Designing a minibinder against a Kazal-like domain

How can a small protein grip a surface that combines exposed aromatic rings, the polar edge of a strand and an acidic stretch of helix? Rings favor nonpolar cover, a strand edge offers backbone hydrogen bonds, and carboxylates need water or polar partners. Here that surface belongs to a Kazal-like domain-containing protein from Euteleosteomorpha, and the binder has 92 residues. All structures and binding outcomes below come from computational prediction, not experiment.

The target sequence is: MPGKPTFFLLLIISCLSNVQGANFKKPACYNYQQPGCPFHFEPVCGSNGVTYTNECVLCDTVRETRKKILIVKHGPC

The starting binder is: GDYRIRVRDGDVDIEIIRRGNYLTIIVDVNGVRRSLRIPANVPGFETRAYFPRNHFVRIDRYEDDYEEYFEIYIRRNGEEREYRVDVERLSQ

A model of the two together, with the target as the first chain:
């Protein structure tokens, strides 16, 4: 049986520019039941630049607006 | 500076009180009262509160070098109301 030729096929797509610069966290919205958020101040800064008074409030906003909002940091923006 | 804002709309009674370094937000709906204390140096925020009989209140603070105001949104029984309350700024 004849051998197979060796192909030197270099198909490297160098367009994979996954920039490591933002460490936004996905909010843990599965932990919050509708319709009640606690009336507490434990602020989170959303990726939309809005300070939410707590994570539950951010999650309630996500459900109502259907916009993706990540947590930039714990605390106010 | 210190201030007191009061918005009454039917069964909803909202007070926003600044004293020194803190804001106190008080929402009363049909005698169900909730309060929240926030450091006054948080220039903008959004908060939400739900009450019995399908009452919902959202209070947003906006503050920069030139103005401070609150937007108050009330939803109840399919009706929506919105208020803007400006805080007077010292110009001098």
């Amino acid at each position: 049986m004849p051998g197979k030729p060796t192909f030197f096929l270099l198909l490297i797509i160098s367009c994979l520019s996954n920039v490591q610069g933002a460490n936004f966290k996905k909010p843990a919205c599965y932990n919050y039941q509708q319709p009640g958020c606690p009336f507490h101040f434990e602020p989170v800064c959303g990726s939309n630049g809005v300070t939410y008074t707590n994570e539950c409030v951010l999650c309630d906003t996500v459900r109502e607006t259907r916009k993706k909002i990540l947590i930039v940091k714990h605390g106010p923006c | 500076g210190d201030y007191r804002i009061r918005v009454r709309d039917g069964d909803v009674d909202i007070e926003i009180i600044r004293r020194g370094n803190y804001l106190t937000i008080i929402v009363d709906v049909n005698g169900v009262r909730r309060s929240l204390r926030i450091p006054a140096n948080v220039p903008g925020f959004e908060t939400r509160a739900y009450f019995p009989r399908n009452h919902f209140v959202r209070i947003d603070r906006y503050e920069d070098d030139y103005e401070e105001y609150f937007e108050i949104y009330i939803r109840r029984n399919g009706e929506e109301r919105e208020y803007r309350v400006d805080v007077e700024r010292l110009s001098q």

Binder Leu36, Ile38 and Pro39, on the fourth strand, lie against a target loop carrying Phe39, His40 and Phe41. On the fifth strand, binder Glu46 makes backbone hydrogen bonds with target Thr51 and Thr53, while binder Arg48 reaches helical Asp60 and Glu64. Each mutant is built on the best design so far, called the current lead, and compared with it.

The first mutant combines R34K and F45W and is expected to enhance affinity. Binder Lys34 rests on target Phe39 as arginine did, and Trp45 covers target Thr51 and Thr53 as phenylalanine did. The larger indole may bury the threonines more fully, although the partners are unchanged and this pair cannot separate the effects. Both replacements enter the current lead.

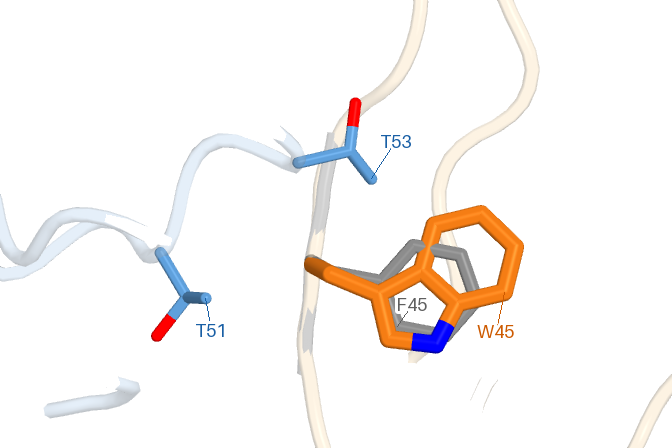
F45W beside target Thr51 and Thr53, with the old side chain gray, the new one orange and target residues blue. Only one of the repeated predictions is pictured each time, with dashes for its possible hydrogen bonds; the discussion ignores those that don't recur across predictions.

K34R with R37K is predicted to be tolerated, with no real change. Either basic side chain at binder position 34 lies against target Phe39, and either at 37 only grazes Phe41. That arginine can return without evident cost suggests the earlier gain owes more to Trp45. The current lead stands.

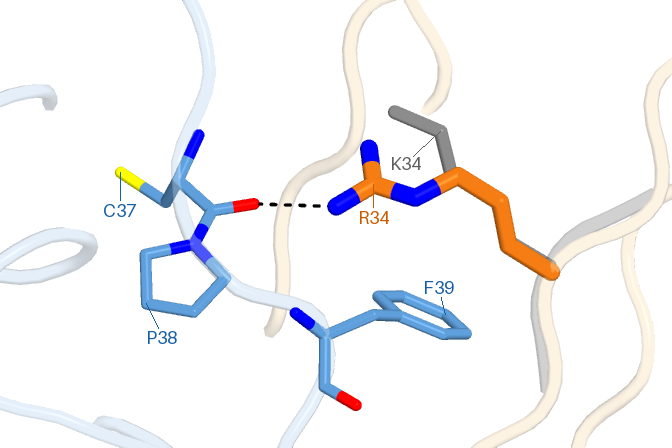
K34R with target Cys37, Pro38 and Phe39.

Pairing W45Y with T47R is predicted to be severely damaging. The mutant has no reliable modelled complex, so its contacts cannot be read. In the current lead, binder Trp45 and Thr47 both touch target Thr53, and Thr47 hydrogen bonds to it. A long, charged arginine may not fit there, but the smaller ring could also contribute. Neither is kept.

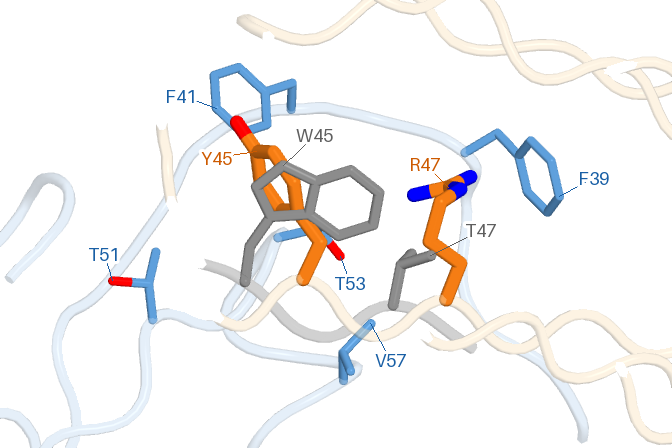
T47R and W45Y with target Phe39, Phe41, Thr51, Thr53 and Val57.

L36R and E46I together are expected to reduce affinity sharply, and the pair is dropped. Again the binder cannot be placed with confidence. Its Leu36 had nestled against target Phe39, His40 and Phe41, while Glu46 lay on Val50 and Tyr52 and paired with the target's backbone. A charge among the rings could be costly, as could branching beside the paired strands.

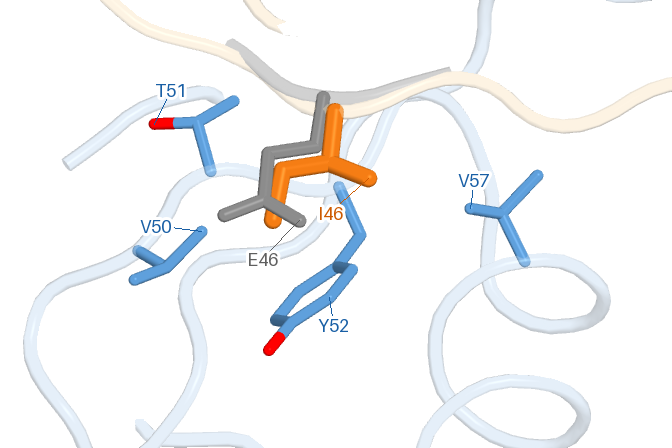
E46I with target Val50, Thr51, Tyr52 and Val57.

For T47V with R48M, the prediction is a large reduction in affinity. Binder Val47 touches target Phe39 and Thr53 but lacks the hydroxyl that bonded to Thr53. Met48 still lies on target Val57 and Asp60, yet gives up the salt bridges to Asp60 and Glu64 and the hydrogen bond to Thr61. Binder Glu46 and Tyr50 find new hydrogen bonds, apparently too little compensation for the lost polar interactions. The current lead is retained.

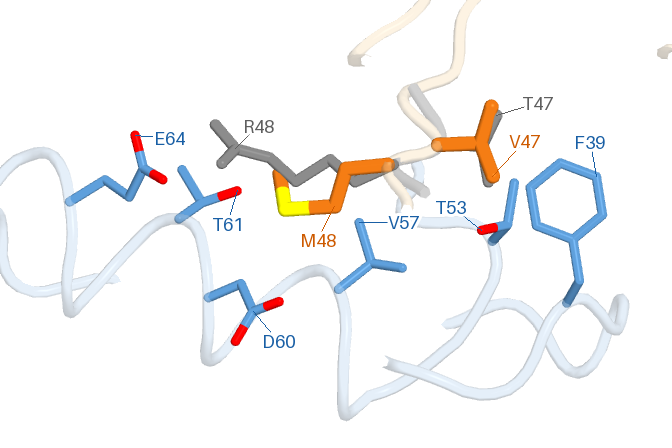
R48M and T47V with target Phe39, Thr53, Val57, Asp60, Thr61 and Glu64.

The replacements L36I and E46Q are expected to leave affinity about the same. Binder Ile36 keeps leucine's three loop partners and also reaches target Thr53. Gln46 preserves the strand pairing and the contacts with Val50 and Tyr52, adding a backbone hydrogen bond to Thr53. The charge at 46 therefore seems dispensable, but neither replacement is adopted.

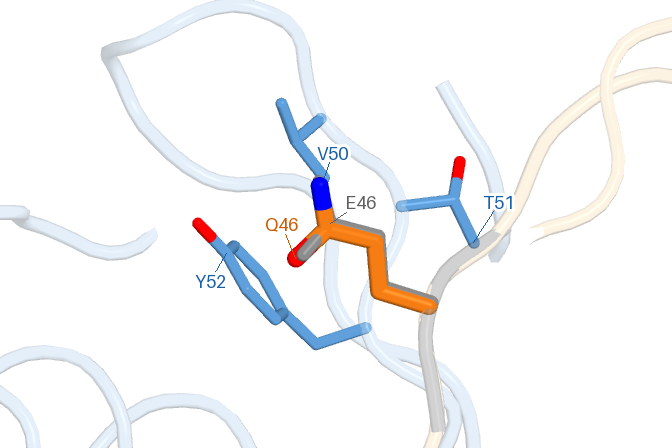
E46Q with target Val50, Thr51 and Tyr52.

When L36I is joined by I38N, the mutant is predicted to be highly damaging to binding and is set aside. Binder Ile36 makes the same contacts as in the preceding, tolerated mutant, which points to Asn38. Asparagine still touches target Phe41, but its amide is probably a poor substitute for hydrocarbon against a ring. A contact can persist while its chemistry deteriorates.

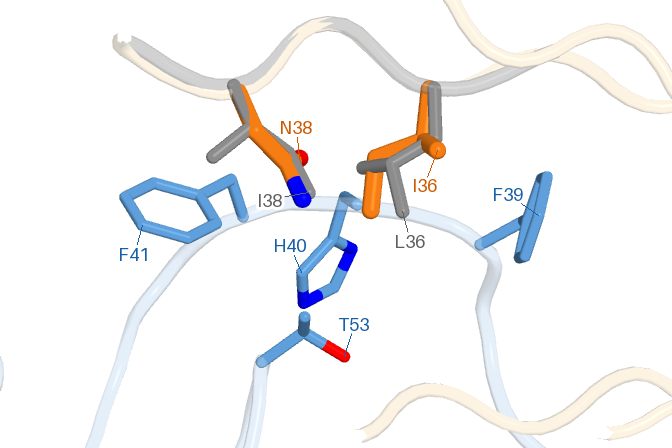
L36I and I38N with target Phe39, His40, Phe41 and Thr53.

I38A plus W45Y is expected to reduce affinity. Binder Ala38 offers target Phe41 only a methyl group, while Tyr45 keeps both threonine contacts and also touches Phe41. Elsewhere, binder Tyr50 gains contact with target Cys37 and Arg48 stops packing against Thr61. Two smaller side chains plausibly bury less surface, and neither is carried forward.

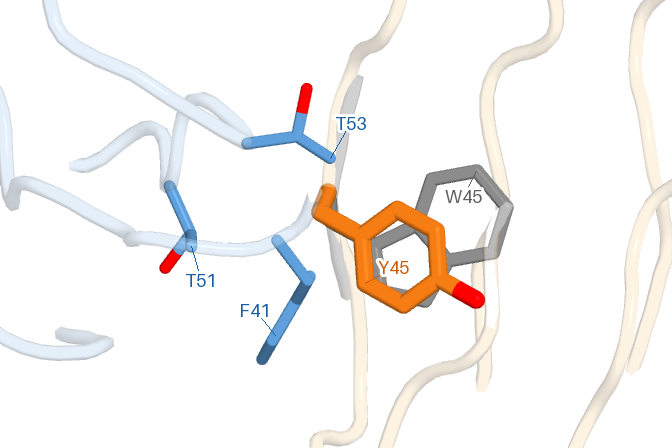
W45Y with target Phe41, Thr51 and Thr53.

With D13E and K34R, predicted affinity is essentially unchanged, so the current lead stays. Binder position 13, on the second strand, has no lasting target contact with either acid. Arg34 takes over lysine's place on target Phe39, and binder Glu46 slips off Val50. Once more, the two basic residues look interchangeable at 34.

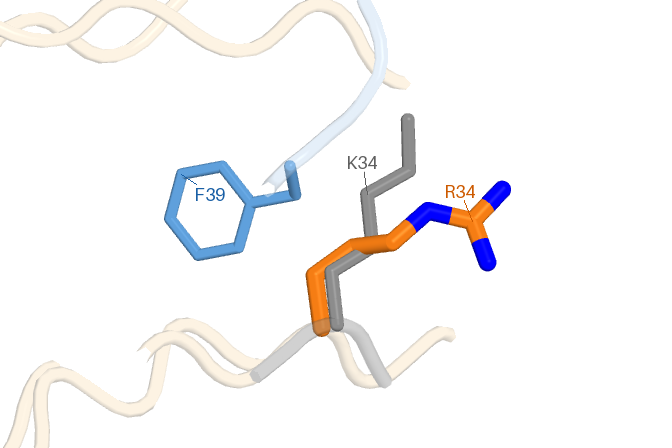
K34R with target Phe39.

Combining W45L and A49V is expected to reduce affinity greatly. Binder Leu45 retains target Thr53 but loses Thr51, and Val49 touches Phe39 as alanine did. Binder Gly44 gains a backbone hydrogen bond to Thr51, while Arg48 loses its salt bridge to Asp60. Removing the broad ring, adding bulk at 49, or both may shift the strand unfavorably. The pair is discarded.

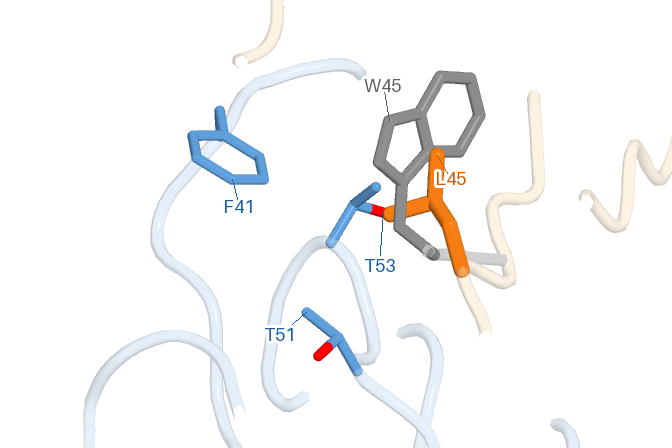
W45L with target Phe41, Thr51 and Thr53.

A mutant carrying I38V and E46Y is predicted to be damaging and is not kept. Binder Val38 still meets target Phe41, with one carbon fewer. Tyr46 maintains the strand pairing and the contacts with Val50 and Tyr52, adding the backbone bond to Thr53 seen with glutamine. Thinner cover of Phe41 is a possible cause, but the contacts alone do not explain the result.

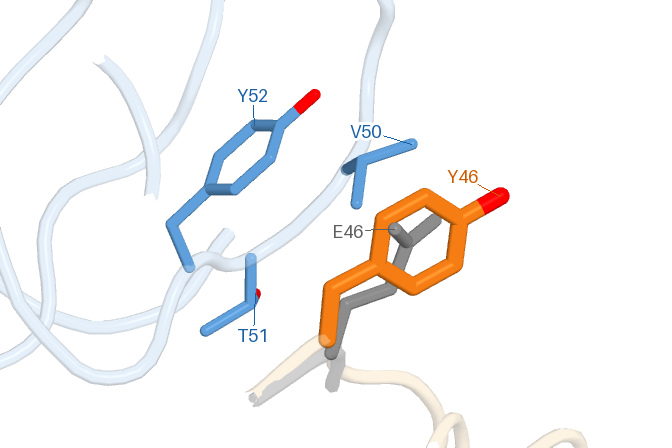
E46Y with target Val50, Thr51 and Tyr52.

I38A returns alongside W45F, and affinity is expected to fall. Binder Phe45 covers the same target threonines as tryptophan, and Ala38 remains against Phe41. As in the tyrosine version, binder Arg48 loses its packing on Thr61 and Tyr50 reaches Cys37. Both mutants shorten position 38 and give up the indole, so the cost cannot be apportioned. The current lead holds.

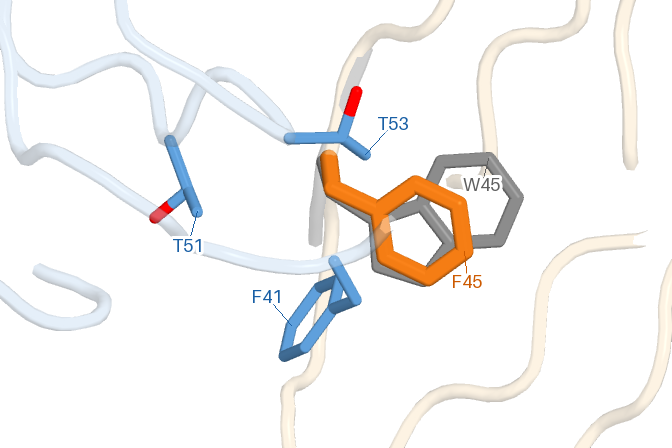
W45F with target Phe41, Thr51 and Thr53.

D28E with V32E is predicted to be tolerated, bringing no clear benefit. These binder positions, on the third and fourth strands, make no persistent target contact before or after, so the added charge probably stays in water. Binder Tyr50 again picks up target Cys37. Neither replacement is taken up.

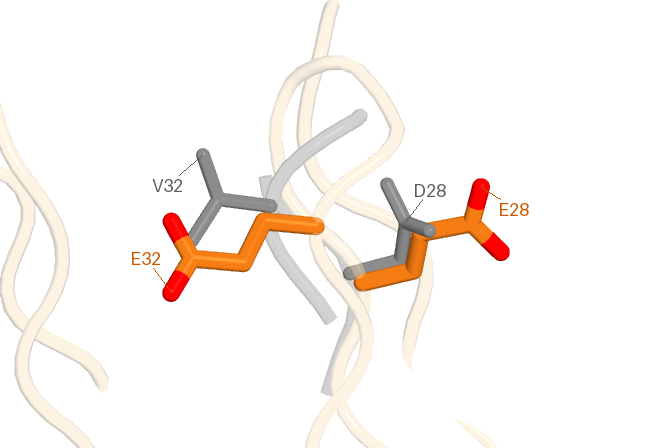
D28E and V32E, with no target residue near enough to be drawn.

Introducing L36E and I38M is expected to reduce affinity. Binder Glu36 touches target Phe39, His40 and Thr53 but loses leucine's contact with Phe41, which Met38 still reaches. Binder Glu46 also leaves Val50. A carboxylate is costly to remove from water and likely suits this aromatic patch poorly, though methionine at 38 may share the blame. The current lead is unchanged.

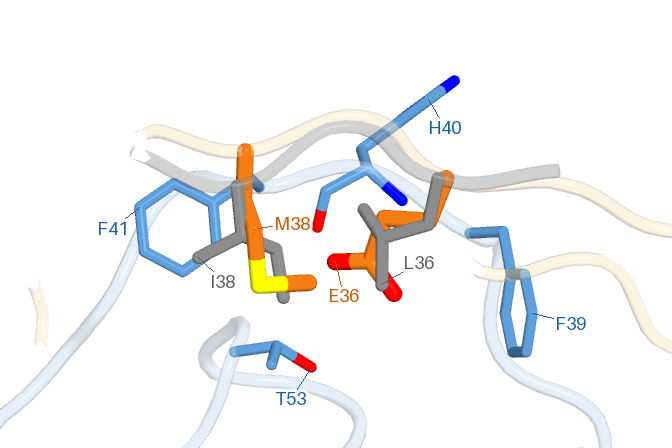
L36E and I38M with target Phe39, His40, Phe41 and Thr53.

G1S together with L36M is predicted to be advantageous. Binder residue 1 has no regular target contact in either form, making Met36 the likelier source. It keeps target Phe39, His40 and Phe41 and adds Thr53, while binder Glu46 loses Val50. Isoleucine also reached Thr53 without a predicted gain, so methionine's flexible, polarizable chain may simply fit the rings better. Both replacements join the current lead.

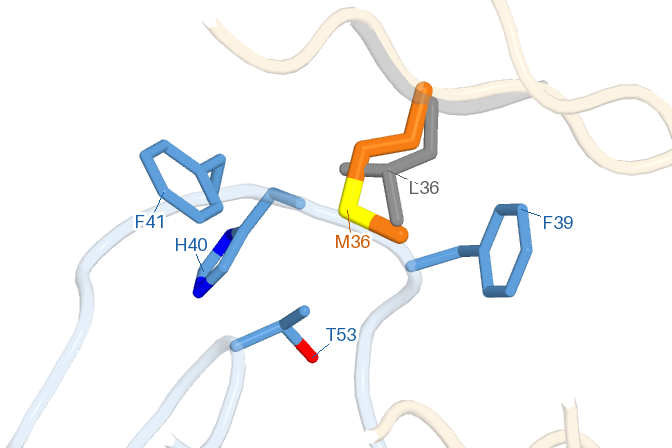
L36M with target Phe39, His40, Phe41 and Thr53.

On this background, R37H with A49Y is expected to reduce affinity and is not retained. Binder His37, like arginine, only brushes target Phe41. Tyr49 keeps alanine's contact with Phe39 and adds Cys37, and binder Glu46 regains Val50. These additions do not account for the decline, though a large ring at 49 may crowd the target loop.

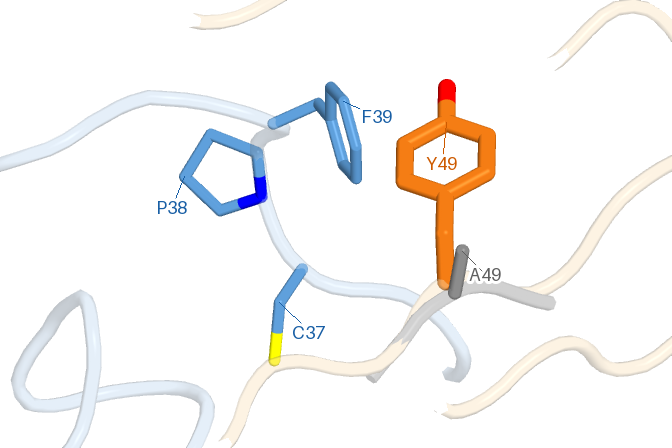
A49Y with target Cys37, Pro38 and Phe39.

The pair V27E and F56P is predicted to be severely damaging. Binder Glu27 presses on target Phe39, which valine only skimmed, and Pro56 loses phenylalanine's faint contact with Asp60 and Glu64. Binder Thr47 parts from target Thr53, Arg48 leaves Val57, and binder Arg53 approaches the like charge of target Arg63. Proline lacks a backbone NH and may distort the sixth strand, while Glu27 puts charge beside a ring. Both are rejected.

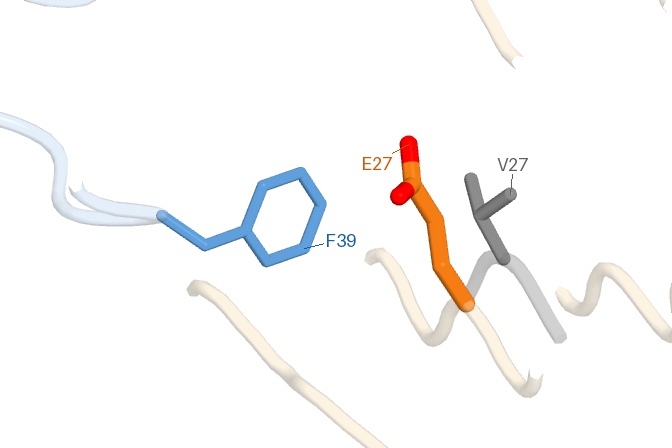
V27E with target Phe39.

The best design overall carries G1S, R34K, L36M and F45W, and is expected to have higher affinity than the start, with a confidently modelled interface.

Its sequence is: SDYRIRVRDGDVDIEIIRRGNYLTIIVDVNGVRKSMRIPANVPGWETRAYFPRNHFVRIDRYEDDYEEYFEIYIRRNGEEREYRVDVERLSQ

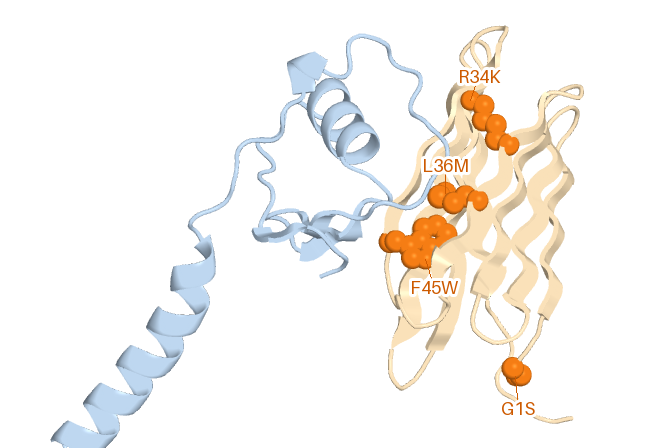
The whole final complex, with the target pale blue, the binder pale orange and side chains that differ from the start as orange spheres.

The predictions favor nonpolar cover for the target's Phe39, His40 and Phe41 loop: methionine at binder position 36 and isoleucine at 38, beside Pro39 and Val42. Position 34 accepts lysine or arginine. Along the target's strand edge, they favor a broad aromatic at 45, preferably tryptophan, backbone pairing through glutamate or glutamine at 46, and threonine at 47 to hydrogen bond with target Thr53. Against the acidic helix, they favor keeping binder Arg48, accompanied in the model by Tyr50 bonding to target Asp60 and Arg75 pairing with Glu64.

The changes to avoid, all inferred from paired replacements, are charge at binder position 36, smaller or polar residues at 38, loss of the ring at 45, loss of polar partners at 47 and 48, bulk at 49, and charge at 27 or proline at 56. What the predictions reward is side chains that match the local chemistry, since extra contacts alone often bring no expected gain in affinity.